Antibody side chains at a helical site on a tryptophan synthase subunit beta like protein

A lone phenylalanine, the only aromatic residue in a largely helical and highly charged site, marked the surface addressed by an antibody Fv on a tryptophan synthase subunit beta like protein from Pseudomonadota. Nothing was measured experimentally; all structures and binding effects were computational predictions.

Target sequence: MPYVKRDPDGSIVAVSQSPTDGCSESLDPGDPQLRQFLGALSSGRSELQASDQAFVRVLEDVVDLLIDKGVILFTELPGSAQEKIMLRQRLRSELGSALDLLGDD

Starting antibody: VH: QVQLQQSGAELVKPGASVKLSCKASGYAFTYYFMHWVKQRPGQGLEWIGEIYPFDGYTNYNQIFEGKATLTVDKSSTTAYLQLSSLTSEDSAVYYCARSRGYGRGFDYWGQGTSVTVSS VL: DIVMTQSPSSLTVTAGEKVTMTCKSSQSLYSEDYERNLLTWYQQIPGQPPKLLIYWASTRFSGVPDRFTGSGSGTDFTLTISSVQAEDLAVYYCQNELSGLYTFGVGTKLELK

Residues were numbered sequentially along each chain. Initially, heavy-chain Ala28 and Tyr31 lay against that phenylalanine, target Phe74. Heavy-chain arginines paired with target Asp64 and Asp68, while the light chain reached target Arg57 and Asp100. Each candidate was built from and compared with the running best, and its swaps were kept only if it ranked higher.

Heavy-chain Asn59→Leu + heavy-chain Arg100→Asn + light-chain Leu98→Ile ranked far lower than the starting design. Asn59 had hydrogen-bonded to target Ser97 and Arg100 had formed a salt bridge with target Asp64, whereas Leu98 had no steady contact. The candidate could not be placed reliably. Removing two polar partners was a plausible cause, but no swap was isolated.

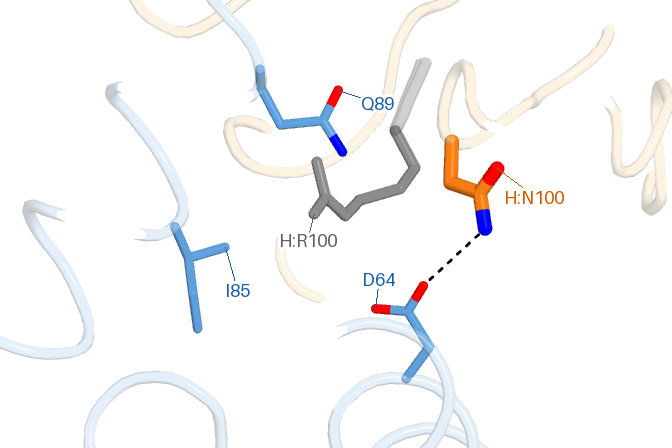
Heavy-chain Arg100→Asn near target Asp64 and Gln89, with the old side chain gray, the new one orange and target residues blue. In every panel, a dashed line is a polar contact in that particular model; a bond that most other predictions lack is treated as absent in the text.

Heavy-chain Ala28→Asp + heavy-chain Gly101→Leu + light-chain Ser99→Pro outperformed the start in silico. Asp28 hydrogen-bonded to the backbone of target Phe74, where alanine had offered only packing. Leu101 rested against target Gln89, which glycine had scarcely reached, and Pro99 exchanged serine's contact with target Asp100 for one with Arg92. All three entered the running best, their separate contributions unresolved.

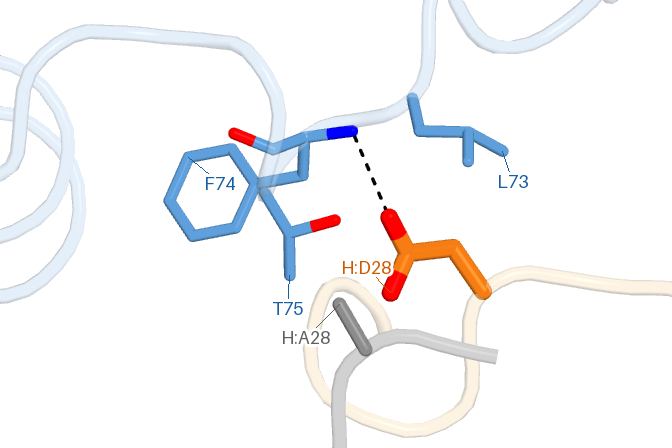
Heavy-chain Ala28→Asp beside target Leu73, Phe74 and Thr75.

With heavy-chain Tyr31→Ile + heavy-chain Tyr102→Asp + light-chain Pro99→Gln, the modelled interface deteriorated sharply. Tyr31 had covered target Ile67 and Phe74 and hydrogen-bonded to Asp64, Tyr102 had lain among target Arg57, Glu60, Asp64 and Gln89, and Pro99 had met target Arg92. No dependable pose emerged, perhaps because two rings were removed and a carboxylate was introduced beside target acids.

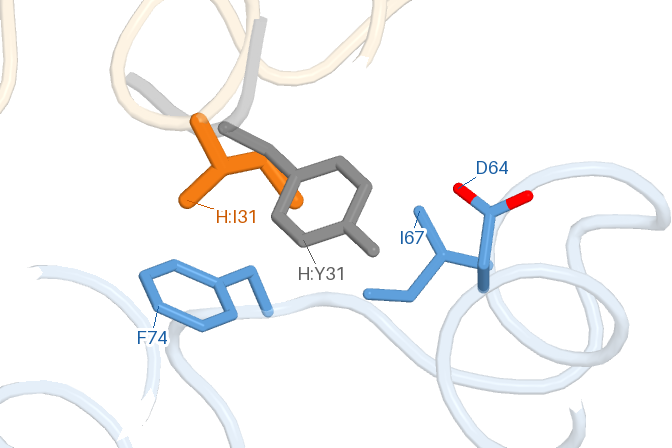
Heavy-chain Tyr31→Ile laid onto the earlier pose, with target Asp64, Ile67 and Phe74.

Light-chain Tyr34→Gln was predicted to weaken binding. Tyrosine had leaned on target Arg57 and Arg92, but glutamine only grazed target Asp61. Aromatic faces suit arginine side chains, and a new salt bridge from light-chain Asp33 to target Arg57 apparently did not compensate.

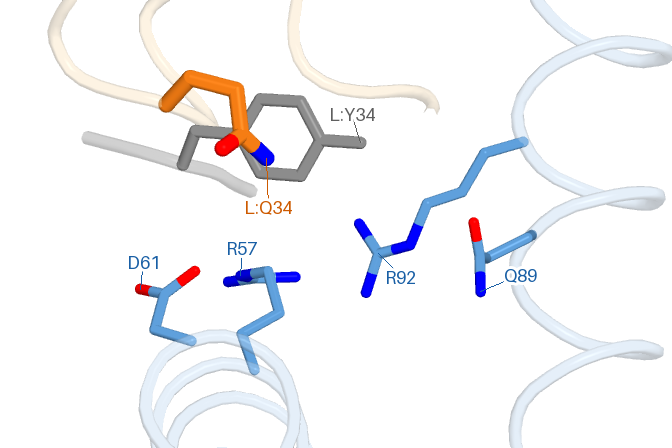
Light-chain Tyr34→Gln with target Arg57, Asp61 and Arg92.

Heavy-chain Arg104→Lys was superior by the score and was carried forward. In the running best, arginine had bridged target Asp61 and Asp64; lysine paired with Asp64 and Asp68 instead. Since charge was conserved, the gain may have reflected a better fit of the compact ammonium group along this acidic helix face.

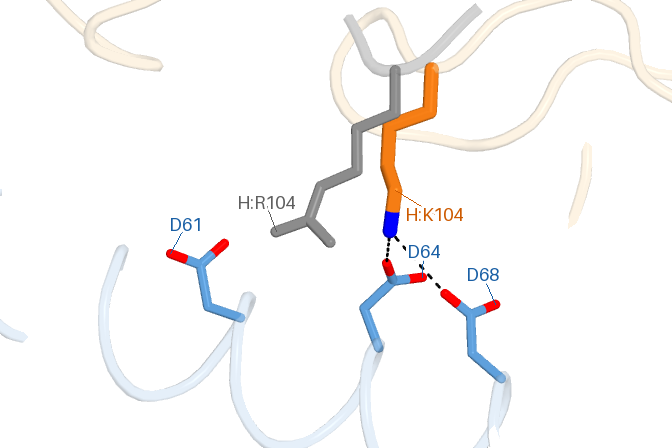
Heavy-chain Arg104→Lys facing target Asp61, Asp64 and Asp68.

Heavy-chain Tyr31→Arg underperformed in silico. Arginine retained the contact with target Phe74 but lost that with Ile67, suggesting that a flexible, charged chain covered this hydrophobic patch less well than a ring.

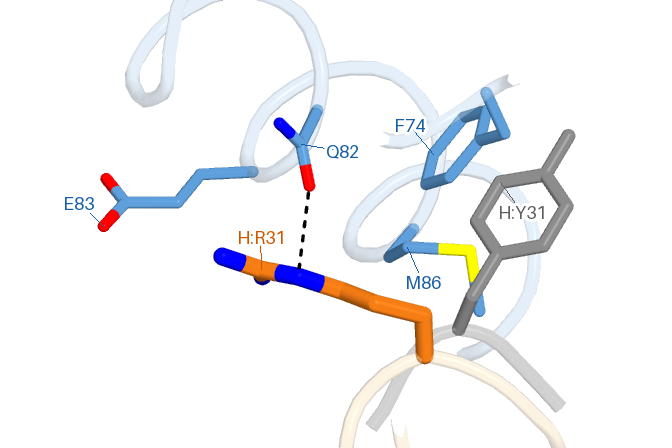
Heavy-chain Tyr31→Arg near target Phe74 and Met86, with the old binder laid onto the new pose.

The candidate bearing light-chain Pro99→Arg ranked lower. It traded proline's contact with target Arg92 for packing against target Gly96 and Asp100 and a backbone hydrogen bond with Ser97. Heavy-chain Tyr57 meanwhile lost its packing on target Ser93 and its bond to the Glu94 backbone, so the new contacts seemed to come at a cost elsewhere.

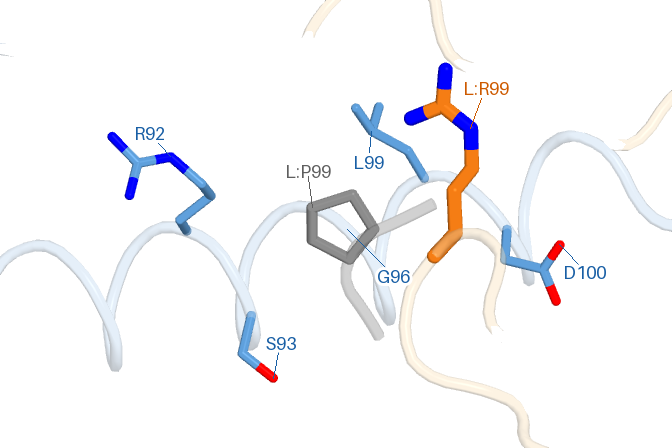
Light-chain Pro99→Arg with target Arg92, Gly96 and Asp100.

Heavy-chain Asp55→Ser was predicted to weaken binding greatly. Aspartate had formed a salt bridge with target Arg90, which a short, neutral serine could not reproduce, and the complex could no longer be modelled with confidence. This single swap implicated the charge pair as an anchor.

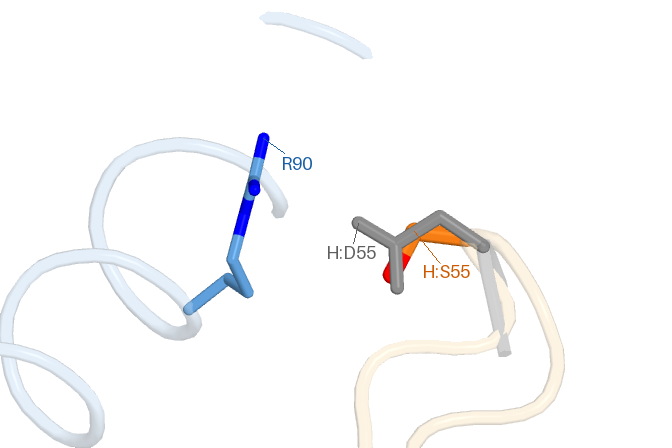
Heavy-chain Asp55→Ser laid onto the earlier pose, beside target Arg90.

Heavy-chain Lys104→His was inferior by the score. Salt bridges to target Asp64 and Asp68 gave way to a marginal contact with Asp64, although heavy-chain Arg100 gained a bridge to that residue. Histidine, shorter and mostly neutral, probably lacked both the reach and the charge.

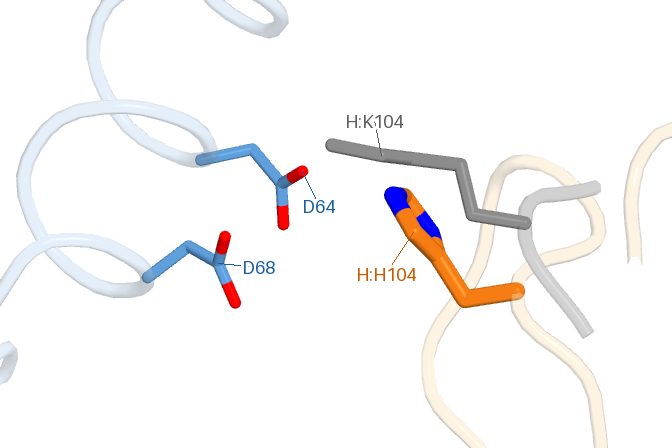
Heavy-chain Lys104→His opposite target Asp64 and Asp68.

The modelled interface deteriorated with heavy-chain Tyr102→Asn. Asparagine hydrogen-bonded to target Asp64 but gave up the ring's packing across Glu60, Asp64 and Gln89. Light-chain contacts with target Arg92 also disappeared, hinting that the tyrosine helped to organize neighbouring loops.

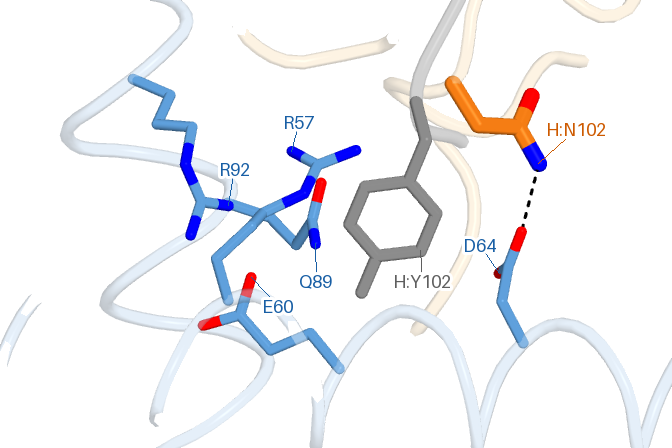
Heavy-chain Tyr102→Asn among target Glu60, Asp64, Gln89 and Arg92.

Heavy-chain Tyr102→Arg also ranked lower. Arginine formed a salt bridge with target Asp61, but left target Glu60 and Gln89 and brought its positive charge close to target Arg92. A large neutral ring appeared better suited to this mixture of charges.

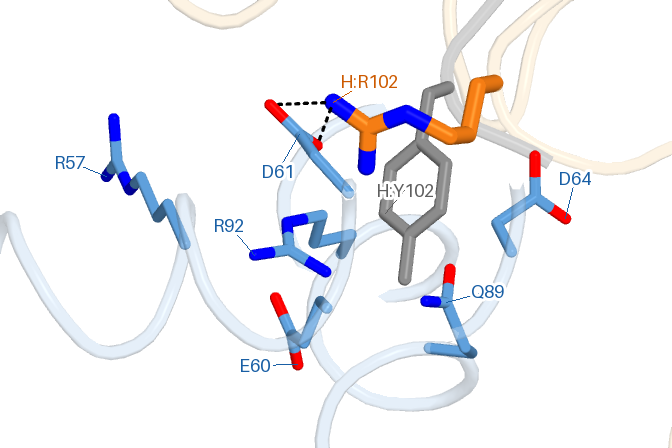
Heavy-chain Tyr102→Arg among target Asp61, Asp64 and Arg92.

Light-chain Gly100→Asn underperformed the running best in silico. Glycine had brushed target Ser93 and Ser97, and asparagine brushed only Ser93. These faint contacts explained little, although heavy-chain Lys104 also lost its bridge to target Asp68.

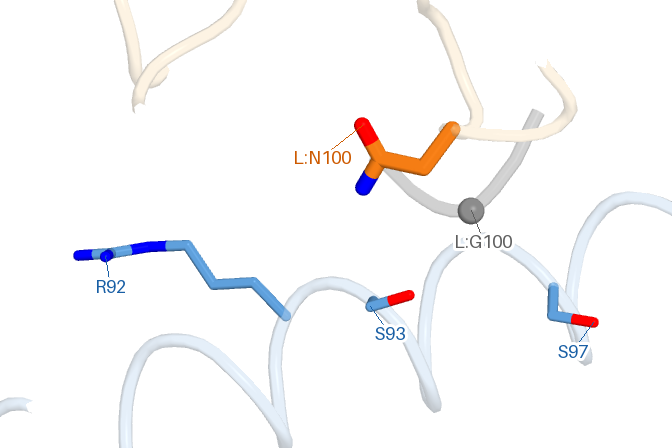
Light-chain Gly100→Asn near target Ser93 and Ser97.

Light-chain Tyr34→Asp left the ranking essentially unchanged and was not retained. Packing against target Arg57 and Arg92 was replaced by salt bridges to both. Set beside the glutamine result, this suggested that either a ring or a negative charge could satisfy these arginines.

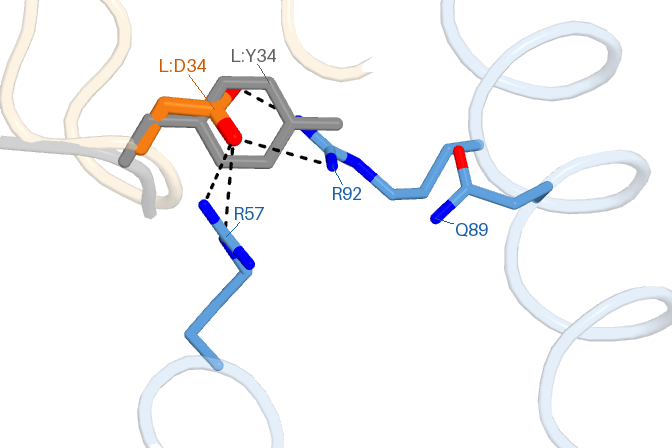
Light-chain Tyr34→Asp with target Arg57 and Arg92.

Heavy-chain Tyr31→Gly was far inferior by the score. Packing against target Ile67 and Phe74 dwindled to a glancing contact with Phe74. Removing the side chain presumably left the hydrophobic patch uncovered and may also have loosened the loop.

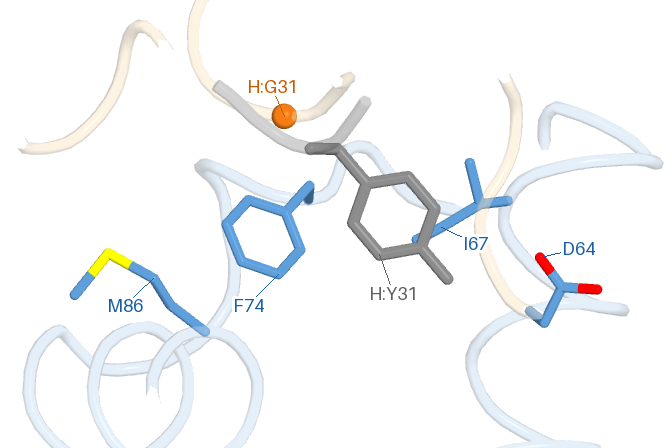
Heavy-chain Tyr31→Gly with target Ile67, Phe74 and Met86.

With heavy-chain Tyr52→Leu the modelled interface improved, giving a new running best. Tyrosine had touched target Met86, Gln89 and Arg90, whereas leucine kept only Met86, and nearby heavy-chain Phe54 gained contact with target Phe74. The smaller aliphatic group may have suited methionine while letting its neighbour settle. The gain came despite the loss of the bridge from heavy-chain Lys104 to target Asp68.

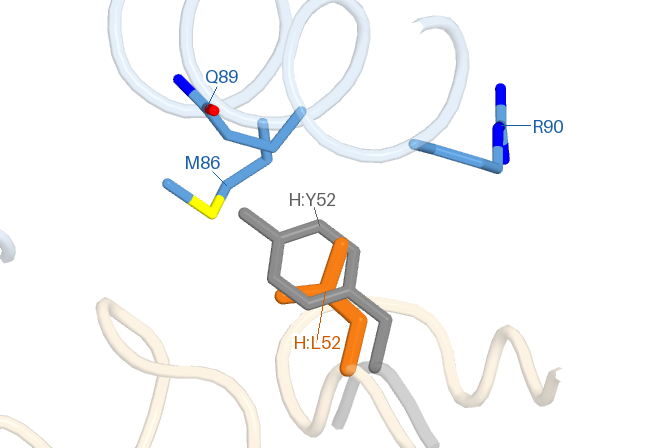
Heavy-chain Tyr52→Leu beside target Met86, Gln89 and Arg90.

Weaker binding was predicted for light-chain Pro99→Asp. Proline's contact with target Arg92 vanished, and the new carboxylate lay near target Asp100, where repulsion was likely.

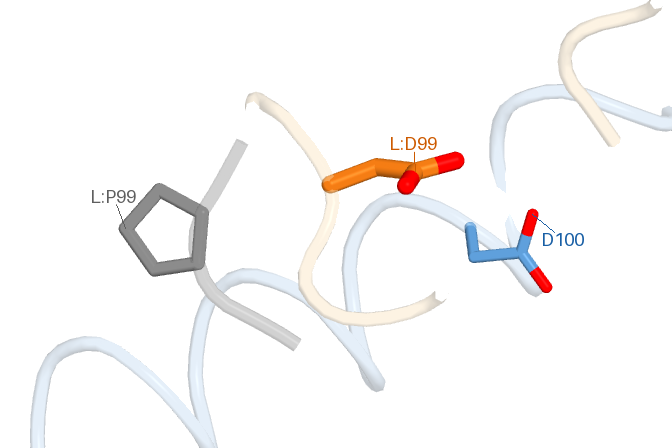
Light-chain Pro99→Asp near target Asp100, with the old binder laid onto the new pose.

Heavy-chain Phe33→Trp ranked about level with the running best and was not adopted. The larger ring kept target Gln89 and added Ser93, but heavy-chain Tyr102 lost its contact with target Arg57 and its hydrogen bond to Gln89. These changes may have cancelled out.

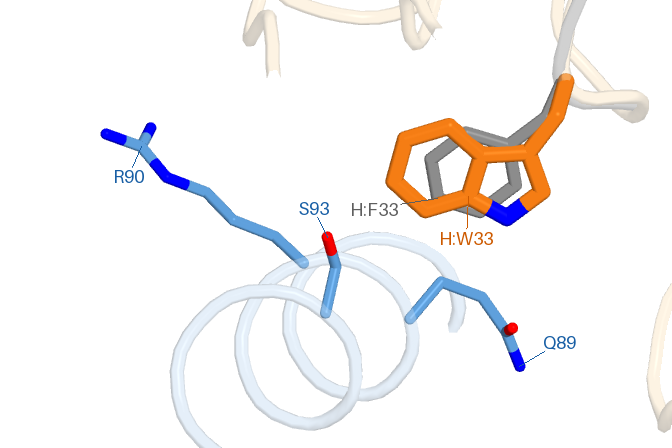
Heavy-chain Phe33→Trp with target Gln89, Arg90 and Ser93.

Heavy-chain Asp28→Glu + Tyr31→Leu + Leu52→Ala ranked far lower. Glu28 touched target Thr75 instead of bonding to the Phe74 backbone. Leu31 kept target Phe74 and Met86 but lost Asp64 and Ile67, while Ala52 relinquished target Met86 and hardly reached Arg90. The fit around the hydrophobic patch seemed to have eroded, though no single swap could be blamed.

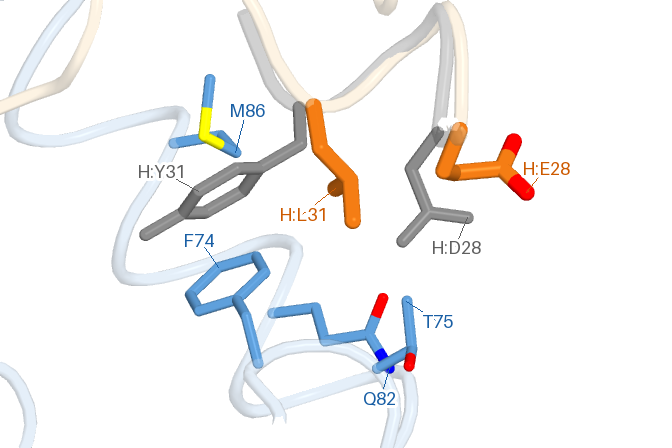
Heavy-chain Tyr31→Leu + Asp28→Glu near target Phe74, Thr75 and Met86, with the old binder laid onto the new pose.

The best design overall carried heavy-chain Ala28→Asp + Tyr52→Leu + Gly101→Leu + Arg104→Lys and light-chain Ser99→Pro. It ranked far higher than the start, and its interface was predicted with confidence.

Final antibody: VH: QVQLQQSGAELVKPGASVKLSCKASGYDFTYYFMHWVKQRPGQGLEWIGEILPFDGYTNYNQIFEGKATLTVDKSSTTAYLQLSSLTSEDSAVYYCARSRLYGKGFDYWGQGTSVTVSS VL: DIVMTQSPSSLTVTAGEKVTMTCKSSQSLYSEDYERNLLTWYQQIPGQPPKLLIYWASTRFSGVPDRFTGSGSGTDFTLTISSVQAEDLAVYYCQNELPGLYTFGVGTKLELK

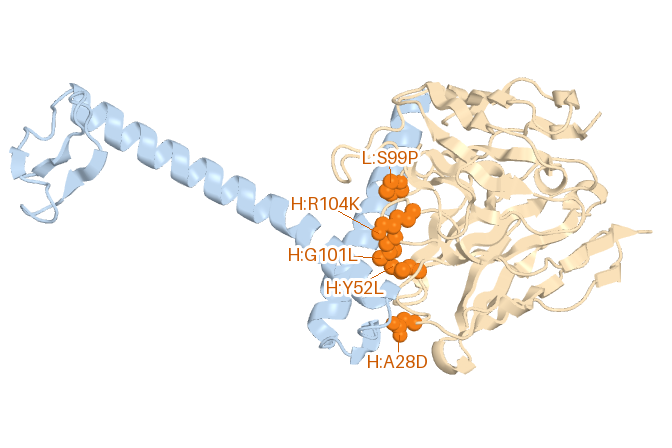
The final complex, with the target pale blue, the binder pale orange and side chains differing from the start as orange spheres.

Taken together, the predictions favored heavy-chain Tyr31 over target Ile67 and Phe74, a medium-sized aliphatic residue at heavy-chain position 52 against target Met86, and heavy-chain Tyr102 across target Glu60, Asp64 and Gln89. They also favored matched charges, with heavy-chain Asp55 facing target Arg90 and heavy-chain Lys104 facing target Asp64. In the light chain, tyrosine or aspartate at position 34 suited target Arg57 and Arg92, and proline was preferred at position 99. Heavy-chain Asp28, Asn59, Arg100 and Leu101 had support only from combined swaps. The changes to avoid, by these predictions, were removing the rings at heavy-chain positions 31 and 102, neutralizing heavy-chain positions 55 or 104, and introducing like charges beside target Arg92 or Asp100.